# Editing a minibinder against bacterial DNA gyrase subunit A

The target was bacterial DNA gyrase subunit A, possibly just one domain of it.

Target sequence: ERAHILQGLLIALDNIDEVIKIIRASKNVADAKAELMERFALSDAQAQAIVDMRLRALTGLERERLEAEYAELMEKITELKAILADEKKLLG

Starting binder sequence: SDDELVELLEEAFETLLELYELTENLPVIKRAARLFVRLARSGRIEKIEKVVEELEELIKMLKENPEEISEEDVEEFIDEAEKEVQ

In silico complex, binder last:
């Protein structure tokens, strides 16, 4: 399984200019995967790995922002739970 | 091991994609990609890690001070990485 992914990564690196063009020209993940699979005879798993890596690389700043938003939301949830716990005590 | 190599090549690929978004210098990206493939096929895993770290530093410099890094500087970075692993 890991060897299969390794093979896909090597194919992508050997053809990185075309891979980049496909990913940038595609309107969605499904189109990008389909083109990669057809052009380079990649499996679905190999094409998914390539698209996932592009998403991580191209949305690194966006990912950091989303992770920060998630962390902030989790802090708010924790804070609200504490407020509700205190409210029960006050009503007692 | 295969797991270590896959993880390094995944990081290398992500690094190249990020470098492309920052520079749009496709020739440099193709050179770096071919270097990673040569290193992987030759079993030079430690050199892959070293080149990835160097590219991550270049990306950091481009994000922090883009006006200080010229296209020639990016190309020179790749030239040196290629020479180092020859």
């Amino acid at each position: 399984e890991r060897a299969h992914i390794l093979q896909g990564l090597l194919i992508a690196l050997d053809n990185i200019d075309e891979v980049i063009k496909i990913i940038r020209a595609s309107k969605n993940v499904a189109d990008a995967k389909a083109e990669l699979m057809e052009r380079f005879a990649l499996s679905d798993a190999q094409a998914q790995a390539i698209v996932d890596m592009r998403l991580r690389a191209l949305t690194g700043l966006e990912r950091e922002r989303l992770e920060a938003e998630y962390a902030e939301l989790m802090e708010k949830i924790t804070e609200l739970k504490a407020i509700l716990a205190d409210e029960k005590k006050l009503l007692g | 091991s295969d797991d270590e190599l896959v993880e390094l090549l995944e990081e290398a690929f992500e690094t190249l994609l990020e470098l492309y978004e920052l520079t749009e210098n496709l020739p440099v990206i193709k050179r770096a990609a071919r270097l990673f493939v040569r290193l992987a096929r030759s079993g030079r895993i430690e050199k892959i890690e070293k080149v990835v770290e160097e590219l991550e530093e270049l990306i950091k410099m481009l994000k922090e001070n883009p006006e200080e890094i010229s296209e020639e500087d990016v190309e020179e970075f790749i030239d040196e990485a290629e020479k180092e692993v020859q």

All structures and binding effects here came from computation, and none were measured.

## 1. Asp3 to Tyr, Leu5 to Ala

For this binder, Asp3 to Tyr with Leu5 to Ala was predicted to be binding-neutral. On the first helix, Asp3 had formed a salt bridge with target Arg2, whereas Tyr simply lay against that arginine. Ala5 still reached target Leu6, as Leu5 had. This end of the helix seemed tolerant, but the starting design stayed the best so far.

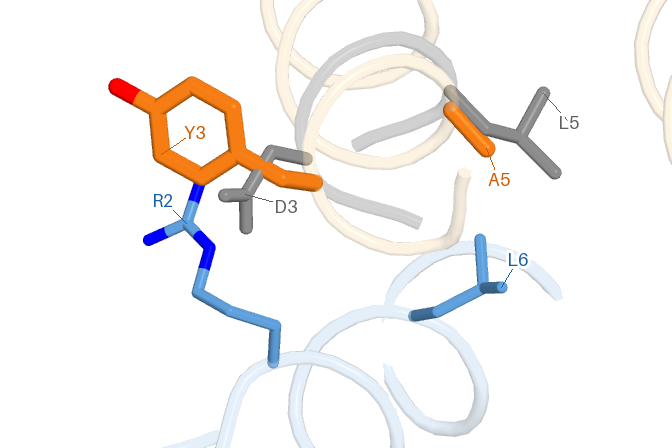
Asp3 to Tyr and Leu5 to Ala near target Arg2 and Leu6, with old side chains gray, new ones orange and target residues blue. Each close-up shows one of several predicted models, with close polar atoms joined by dashes; the description keeps to bonds found in a majority of the models.

## 2. Asp2 to Thr, Phe13 to Gln

Asp2 to Thr with Phe13 to Gln was expected to weaken binding severely, and the candidate had no reliable bound pose. Asp2 had only grazed target Ala3, but Phe13 had nestled among target Ala12, Leu13, Ile16, Ile50 and Met53. A polar amide in that greasy patch was the likelier cause, although the edits were not separated. Both were dropped.

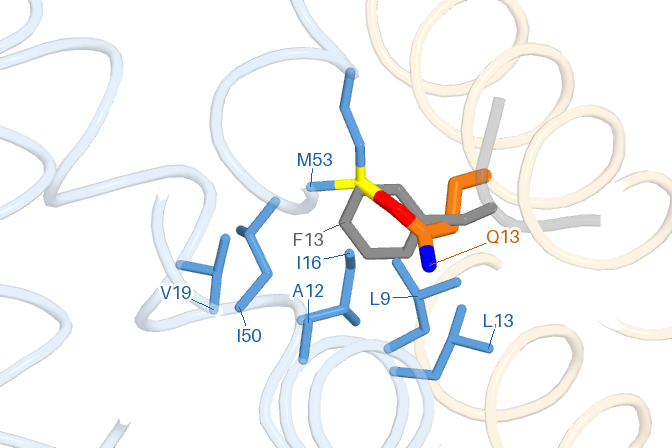
Phe13 to Gln, with target residues including Leu13, Ile16, Ile50 and Met53.

## 3. Leu26 to Tyr, Lys30 to Met

Next came Leu26 to Tyr and Lys30 to Met, on the second helix. Predicted verdict: a loss. Tyr26 extended the leucine's contact with target Asp17 to Ile20 and Lys21. Uncharged Met30 still touched Asp17 but gave up the lysine's salt bridge to it and its contact with target Ile16. Binder Phe13 also lost target Ile50. Those losses may have outweighed the tyrosine's reach, and neither edit was kept.

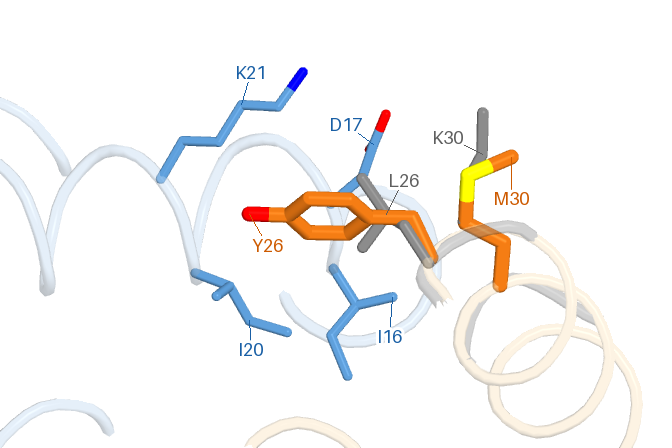
Leu26 to Tyr and Lys30 to Met near target Ile16, Asp17, Ile20 and Lys21, with the old binder laid onto the new pose.

## 4. Val37 to Ala, Lys83 to Glu

For this binder, Val37 to Ala with Lys83 to Glu made little predicted difference. On the second helix, Val37 had touched target Leu10, Leu13 and Asp14, and the smaller Ala kept only Leu13. Binder Leu9 and Glu10 lost contact with target Leu10 and Leu9, respectively. Position 83, on the fourth helix, had no lasting contact either way. The contacts did not explain why thinner packing cost so little. The starting design stayed.

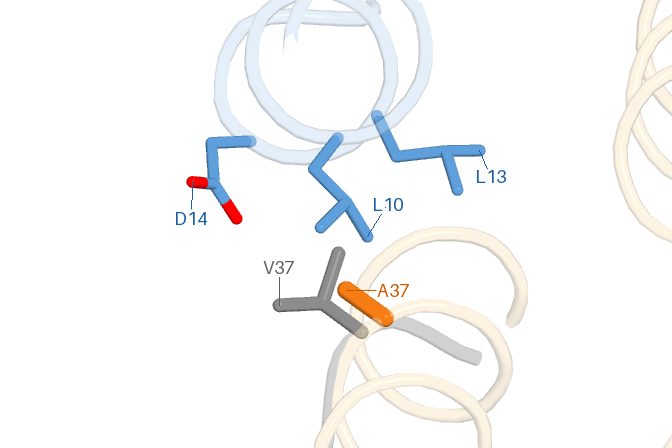
Val37 to Ala beside target Leu10, Leu13 and Asp14.

## 5. Leu17 to Phe, Leu26 to Met

Leu17 to Phe with Leu26 to Met was expected to leave binding about as it was. On the first helix, Phe17 retained target Ile20 and Arg54 while trading Ala57 for Ile23. Met26 added target Ile20 to its Asp17 contact, and binder Glu10 lost target Leu9. The ring evidently fitted, but the pair offered no clear advantage and was set aside.

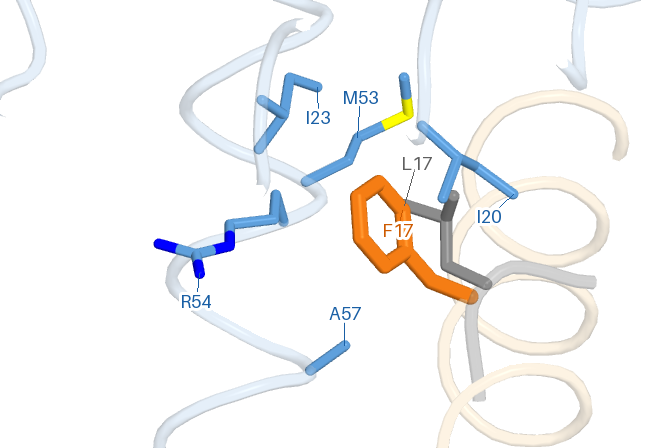
Leu17 to Phe among target Ile20, Ile23, Met53, Arg54 and Ala57.

## 6. Leu16 to Met, Lys30 to Trp

This candidate combined Leu16 to Met and Lys30 to Trp. Predicted verdict: a large loss, with no dependable pose. Leu16 had only brushed target Leu13, while Lys30 had rested on target Ile16 and paired with Asp17. A bulky, neutral indole cannot replace that charge pair, which made Trp30 the stronger suspect without clearing Met16. Both were discarded.

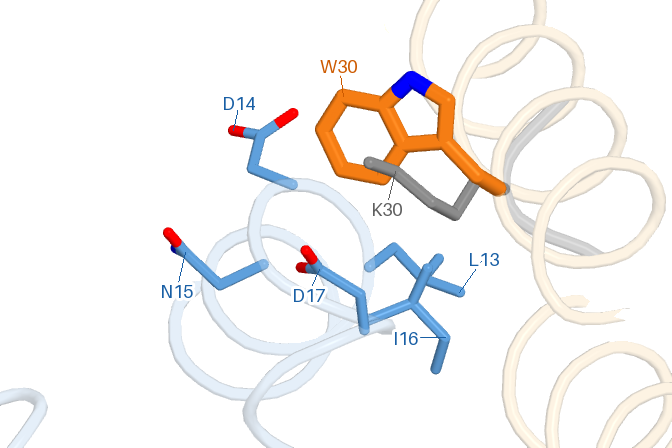
Lys30 to Trp near the target stretch from Leu13 to Asp17.

## 7. Glu10 to Tyr, Val37 to Ile

For this binder, Glu10 to Tyr with Val37 to Ile was predicted to hinder binding. Tyr10 kept target Leu9 and Met53 and added Ala49, while Ile37 kept target Leu13 and Asp14 but lost Leu10. Farther along the first helix, the salt bridges from binder Glu14 to target Arg56 and from binder Glu21 to target Arg24 disappeared. The larger side chains may have shifted how the binder sat, and neither was kept.

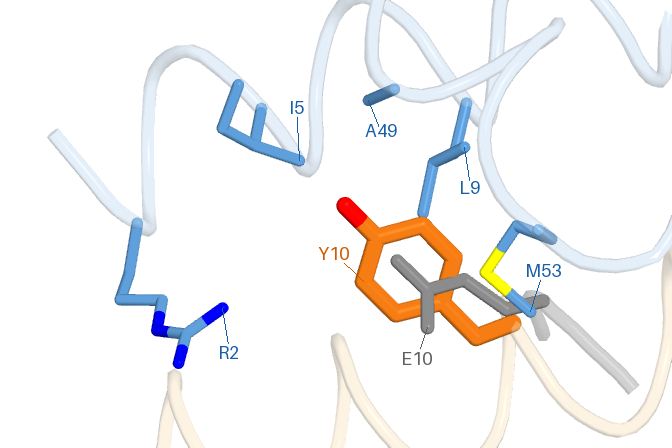
Glu10 to Tyr, with target residues including Leu9, Ala49 and Met53.

## 8. Glu14 to Val, Tyr20 to Glu

Glu14 to Val with Tyr20 to Glu was expected to improve binding. Val14 surrendered the salt bridge to target Arg56, but still lay against Met53 and Arg56 and added Ala57. Glu20 kept the tyrosine's contact with target Ile20 and turned simple packing against Arg24 into a salt bridge.

In effect, an acid moved along the first helix, leaving a nonpolar side chain facing methionine and alanine. Either edit could have supplied the gain, and together they made the best design so far.

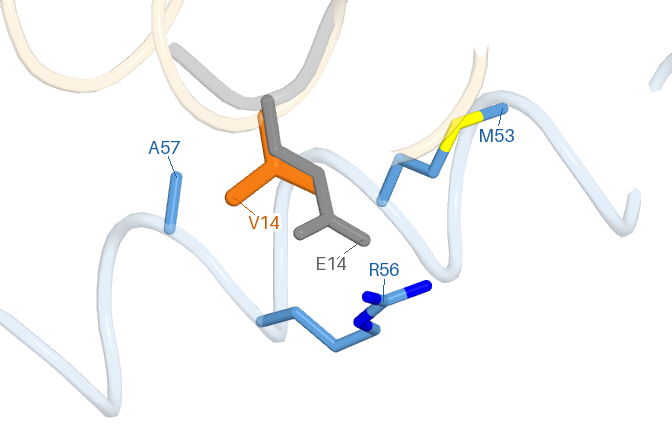
Glu14 to Val against target Met53, Arg56 and Ala57.

## 9. Leu22 to Asn, Phe36 to Asn

Leu22 to Asn and Phe36 to Asn were tried on that new base. Predicted verdict: a large loss, with no trustworthy pose. Leu22 had leaned on target Leu61, and Phe36, on the second helix, had hardly reached target Leu13. Such modest contacts did not readily explain the result. Asparagine is polar and a poor helix former, so the binder's own fold may have suffered. Both edits were dropped.

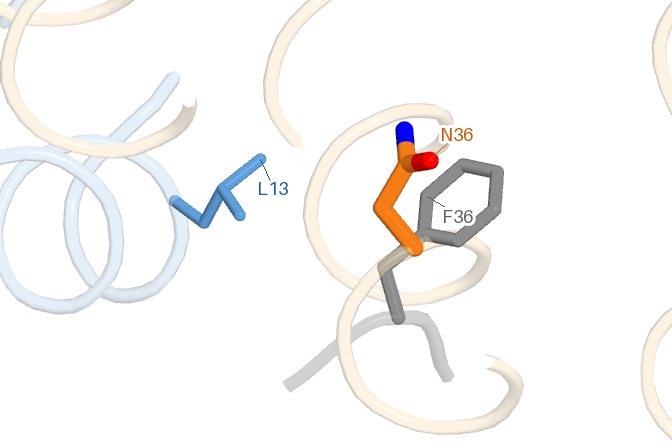
Phe36 to Asn near target Leu13, with the variant laid onto the earlier design's pose.

## 10. Asp2 to Ser, Leu5 to Ile

For this binder, Asp2 to Ser with Leu5 to Ile came out neutral in the binding prediction. Ser2 lost the aspartate's faint contacts with target Ala3 and Leu6, Ile5 met Leu6 as before, and binder Leu26 slipped off target Asp17. The start of the first helix again looked forgiving, and candidate 8 remained the best design so far.

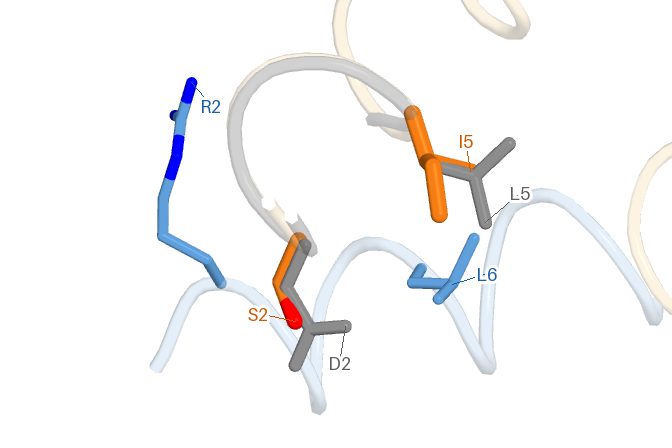
Leu5 to Ile and Asp2 to Ser near target Arg2 and Leu6, with the old binder laid onto the new pose.

## 11. Phe13 to Tyr, Leu22 to Ser

Phe13 to Tyr with Leu22 to Ser was expected to weaken binding. Tyr13 kept most of the phenylalanine's neighbors, lost target Ala12 and hydrogen-bonded to the backbone of target Ile50. Ser22 no longer held target Leu61. Binder Glu21 also lost Leu61 and its salt bridge to target Arg24, and binder Leu16 lost target Ile16.

Burying a hydroxyl can cost more than its hydrogen bond returns, though the loosening around position 22 could equally have been responsible. Neither edit was kept.

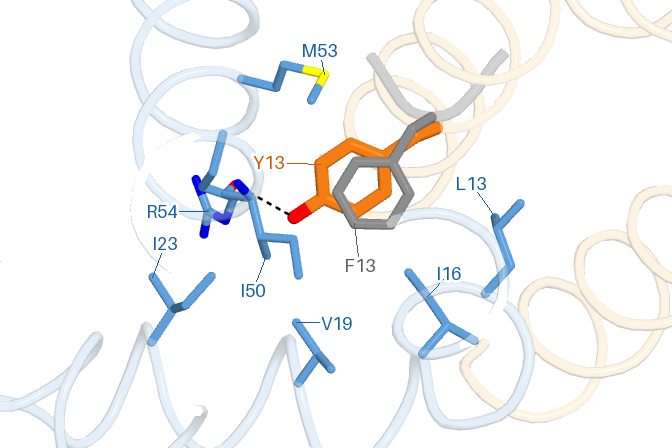
Phe13 to Tyr, with target residues including Leu13, Ile16, Ile50 and Met53.

## 12. Phe13 to Leu, Glu18 to Gln

The next pair was Phe13 to Leu and Glu18 to Gln. Predicted verdict: a gain. Binder Leu13 touched only target Leu13 and Met53, a smaller footprint than the ring's. Gln18 kept the glutamate's contacts with target Ala57 and Leu61 and added a hydrogen bond to the Ala57 backbone. Its amide can donate to a carbonyl, which a carboxylate cannot.

Binder Leu9 gained target Leu6 and Leu9, and binder Lys30 regained target Ile16 as binder Leu16 lost it. A smaller, still nonpolar residue at 13 may have let the helices settle, but the credit could not be divided. This became the best design so far.

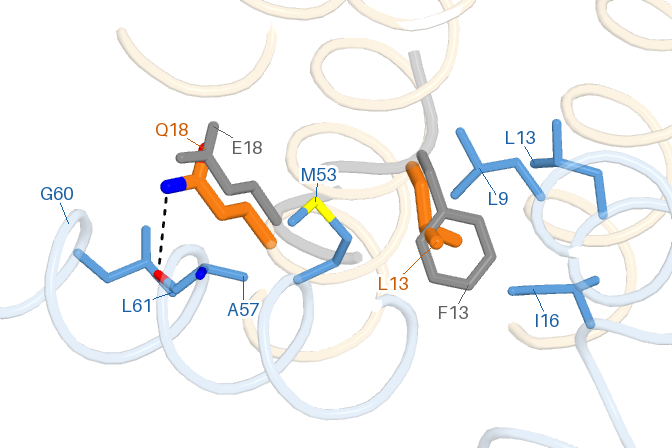
Phe13 to Leu and Glu18 to Gln, with target residues including Leu13, Met53, Ala57 and Leu61.

## 13. Leu9 to Arg, Lys30 to Leu

For this binder, Leu9 to Arg with Lys30 to Leu was predicted to hinder binding badly, leaving no credible pose. Binder Leu9 had sat among target Leu6, Leu9 and Leu10, a poor home for a charge. Leu30 could not reproduce the lysine's salt bridge to target Asp17. Either mismatch might have been enough, and both edits were discarded.

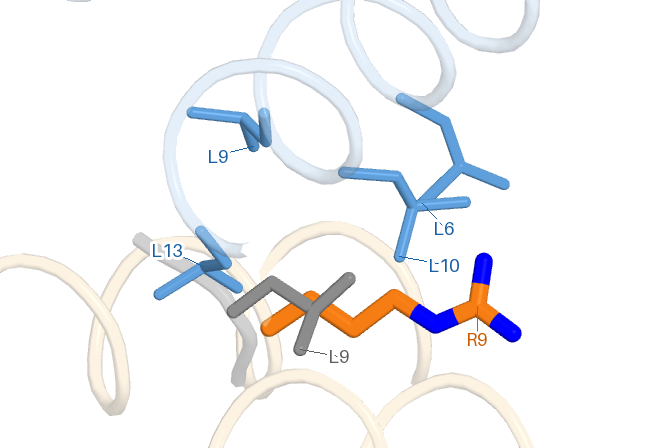
Leu9 to Arg near target Leu6, Leu9, Leu10 and Leu13, with the variant laid onto the earlier design's pose.

## 14. Leu17 to Phe, Phe36 to Tyr

Leu17 to Phe with Phe36 to Tyr was expected to improve binding. Phe17 kept target Ile20, Met53 and Arg54 and added Ile23. Tyr36, like the phenylalanine, only skimmed target Leu13. Binder Leu13 picked up target Ile50, while binder Lys30 lost target Ile16.

Leu17 to Phe had been part of a neutral pair in candidate 5, when position 13 was still Phe. Leucine there may have made room for the ring, although the partner edit and other positions differed too. Both edits were carried forward in the best design so far.

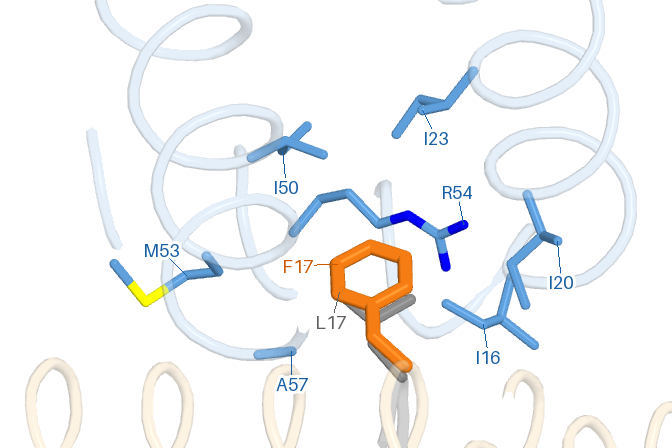
Leu17 to Phe, with target residues including Ile20, Ile23, Met53 and Arg54.

## 15. Leu9 to Val, Glu11 to Ser

This candidate paired Leu9 to Val with Glu11 to Ser. Predicted verdict: neutral. Val9 still reached target Leu6, Leu9 and Leu10, suggesting that nonpolar character mattered more there than length. Ser11 grazed target Arg56, where the glutamate had made no stable contact, and binder Leu13 exchanged target Ile50 for target Leu13. Candidate 14 stayed the best design so far.

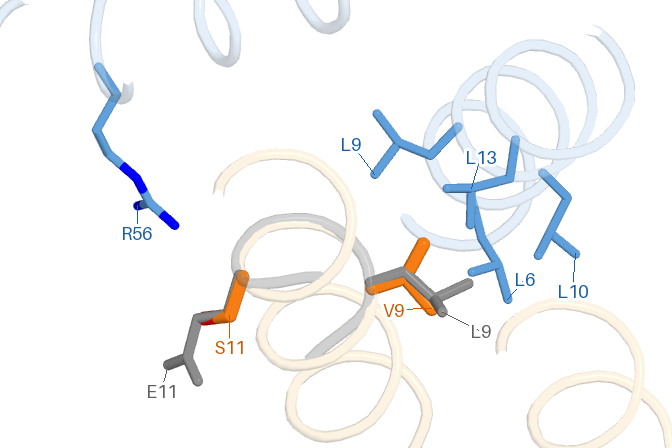
Leu9 to Val and Glu11 to Ser near target Leu6, Leu9, Leu10, Leu13 and Arg56.

## 16. Val14 to Asp, Leu16 to Met

For this binder, Val14 to Asp with Leu16 to Met was predicted to hinder binding. Asp14 restored a salt bridge to target Arg56 and kept Ala57 but lost Met53. Met16 settled against target Ile16, which the leucine had only brushed. Binder Tyr36 and Lys63 gained contacts with target Leu13 and Glu64, respectively, but Gln18 lost its backbone hydrogen bond and Leu26 lost target Asp17.

As in candidate 8, the design with valine at 14 beat the one with an acid, hinting that packing was worth more there than charge pairing. Neither edit was kept.

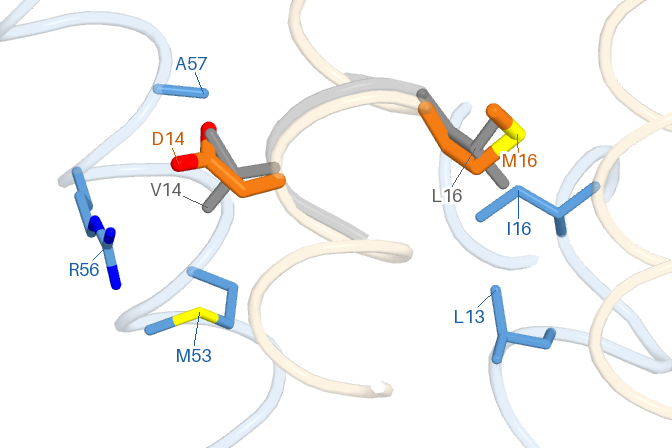
Val14 to Asp and Leu16 to Met near target Leu13, Ile16, Met53, Arg56 and Ala57.

## 17. Glu7 to Gln, Arg41 to Leu

Glu7 to Gln with Arg41 to Leu was expected to leave binding essentially unchanged. Position 7 only skimmed target Arg2 in either form. On the second helix, Leu41 lost the arginine's salt bridge to target Asp14 and found no replacement, while binder Tyr36 gained packing against target Leu13. That bridge appeared dispensable, but the edits were not kept.

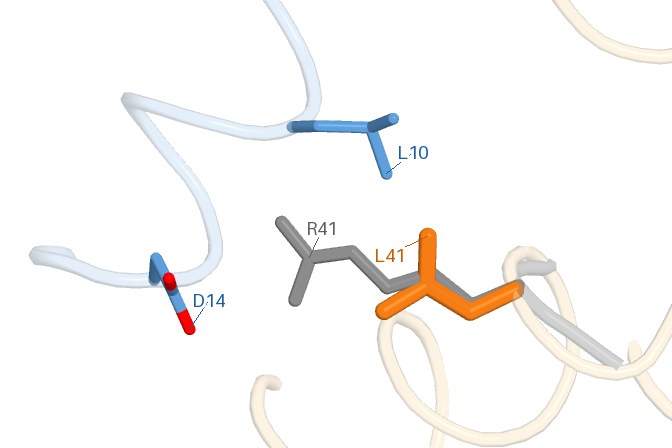
Arg41 to Leu near target Leu10 and Asp14.

## What this target wants from a binder

The best design overall was candidate 14, carrying Phe13 to Leu, Glu14 to Val, Leu17 to Phe, Glu18 to Gln, Tyr20 to Glu and Phe36 to Tyr. Its predicted binding was far better than the starting design's, and its interface was modelled with confidence.

Final binder sequence: SDDELVELLEEALVTLFQLEELTENLPVIKRAARLYVRLARSGRIEKIEKVVEELEELIKMLKENPEEISEEDVEEFIDEAEKEVQ

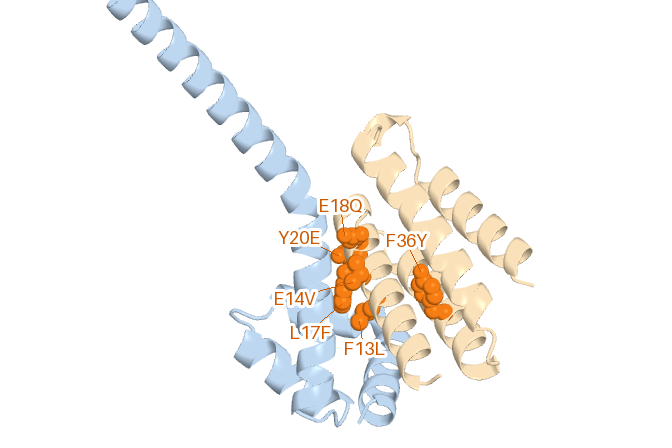
The final complex, with the target pale blue, the binder pale orange and side chains that differ from the start as orange spheres.

Edits always came in pairs, so single-position preferences remain inferences. The predictions favored a nonpolar face on the binder's first helix: Leu or Val at 9 against the target's leucines, Leu at 13 against target Ile50 and Met53, Val at 14 against Met53 and Ala57, and Phe at 17 reaching Ile20 and Ile23.

Around that face, they favored matched polar groups. Binder Gln18 hydrogen-bonded to the target's Ala57 backbone, and binder Glu20 and Glu21 both paired with target Arg24 and Arg54. On the second helix, Lys30 paired with target Asp17, and every candidate that replaced it fared worse. Binder Ile29, Ala33 and Val37 covered target Ile16 and Leu13, while Lys63 on the third helix paired with target Glu64.

The predictions argued against polar or charged groups at binder positions 9 and 13, an acid at 14, small polar residues at 22 and loss of the charge at 30. Positions 3, 5, 7, 11 and 41 looked more forgiving. Extra contacts alone were a poor guide, and the predictions favored side chains that suited their patch while leaving neighboring interactions largely intact.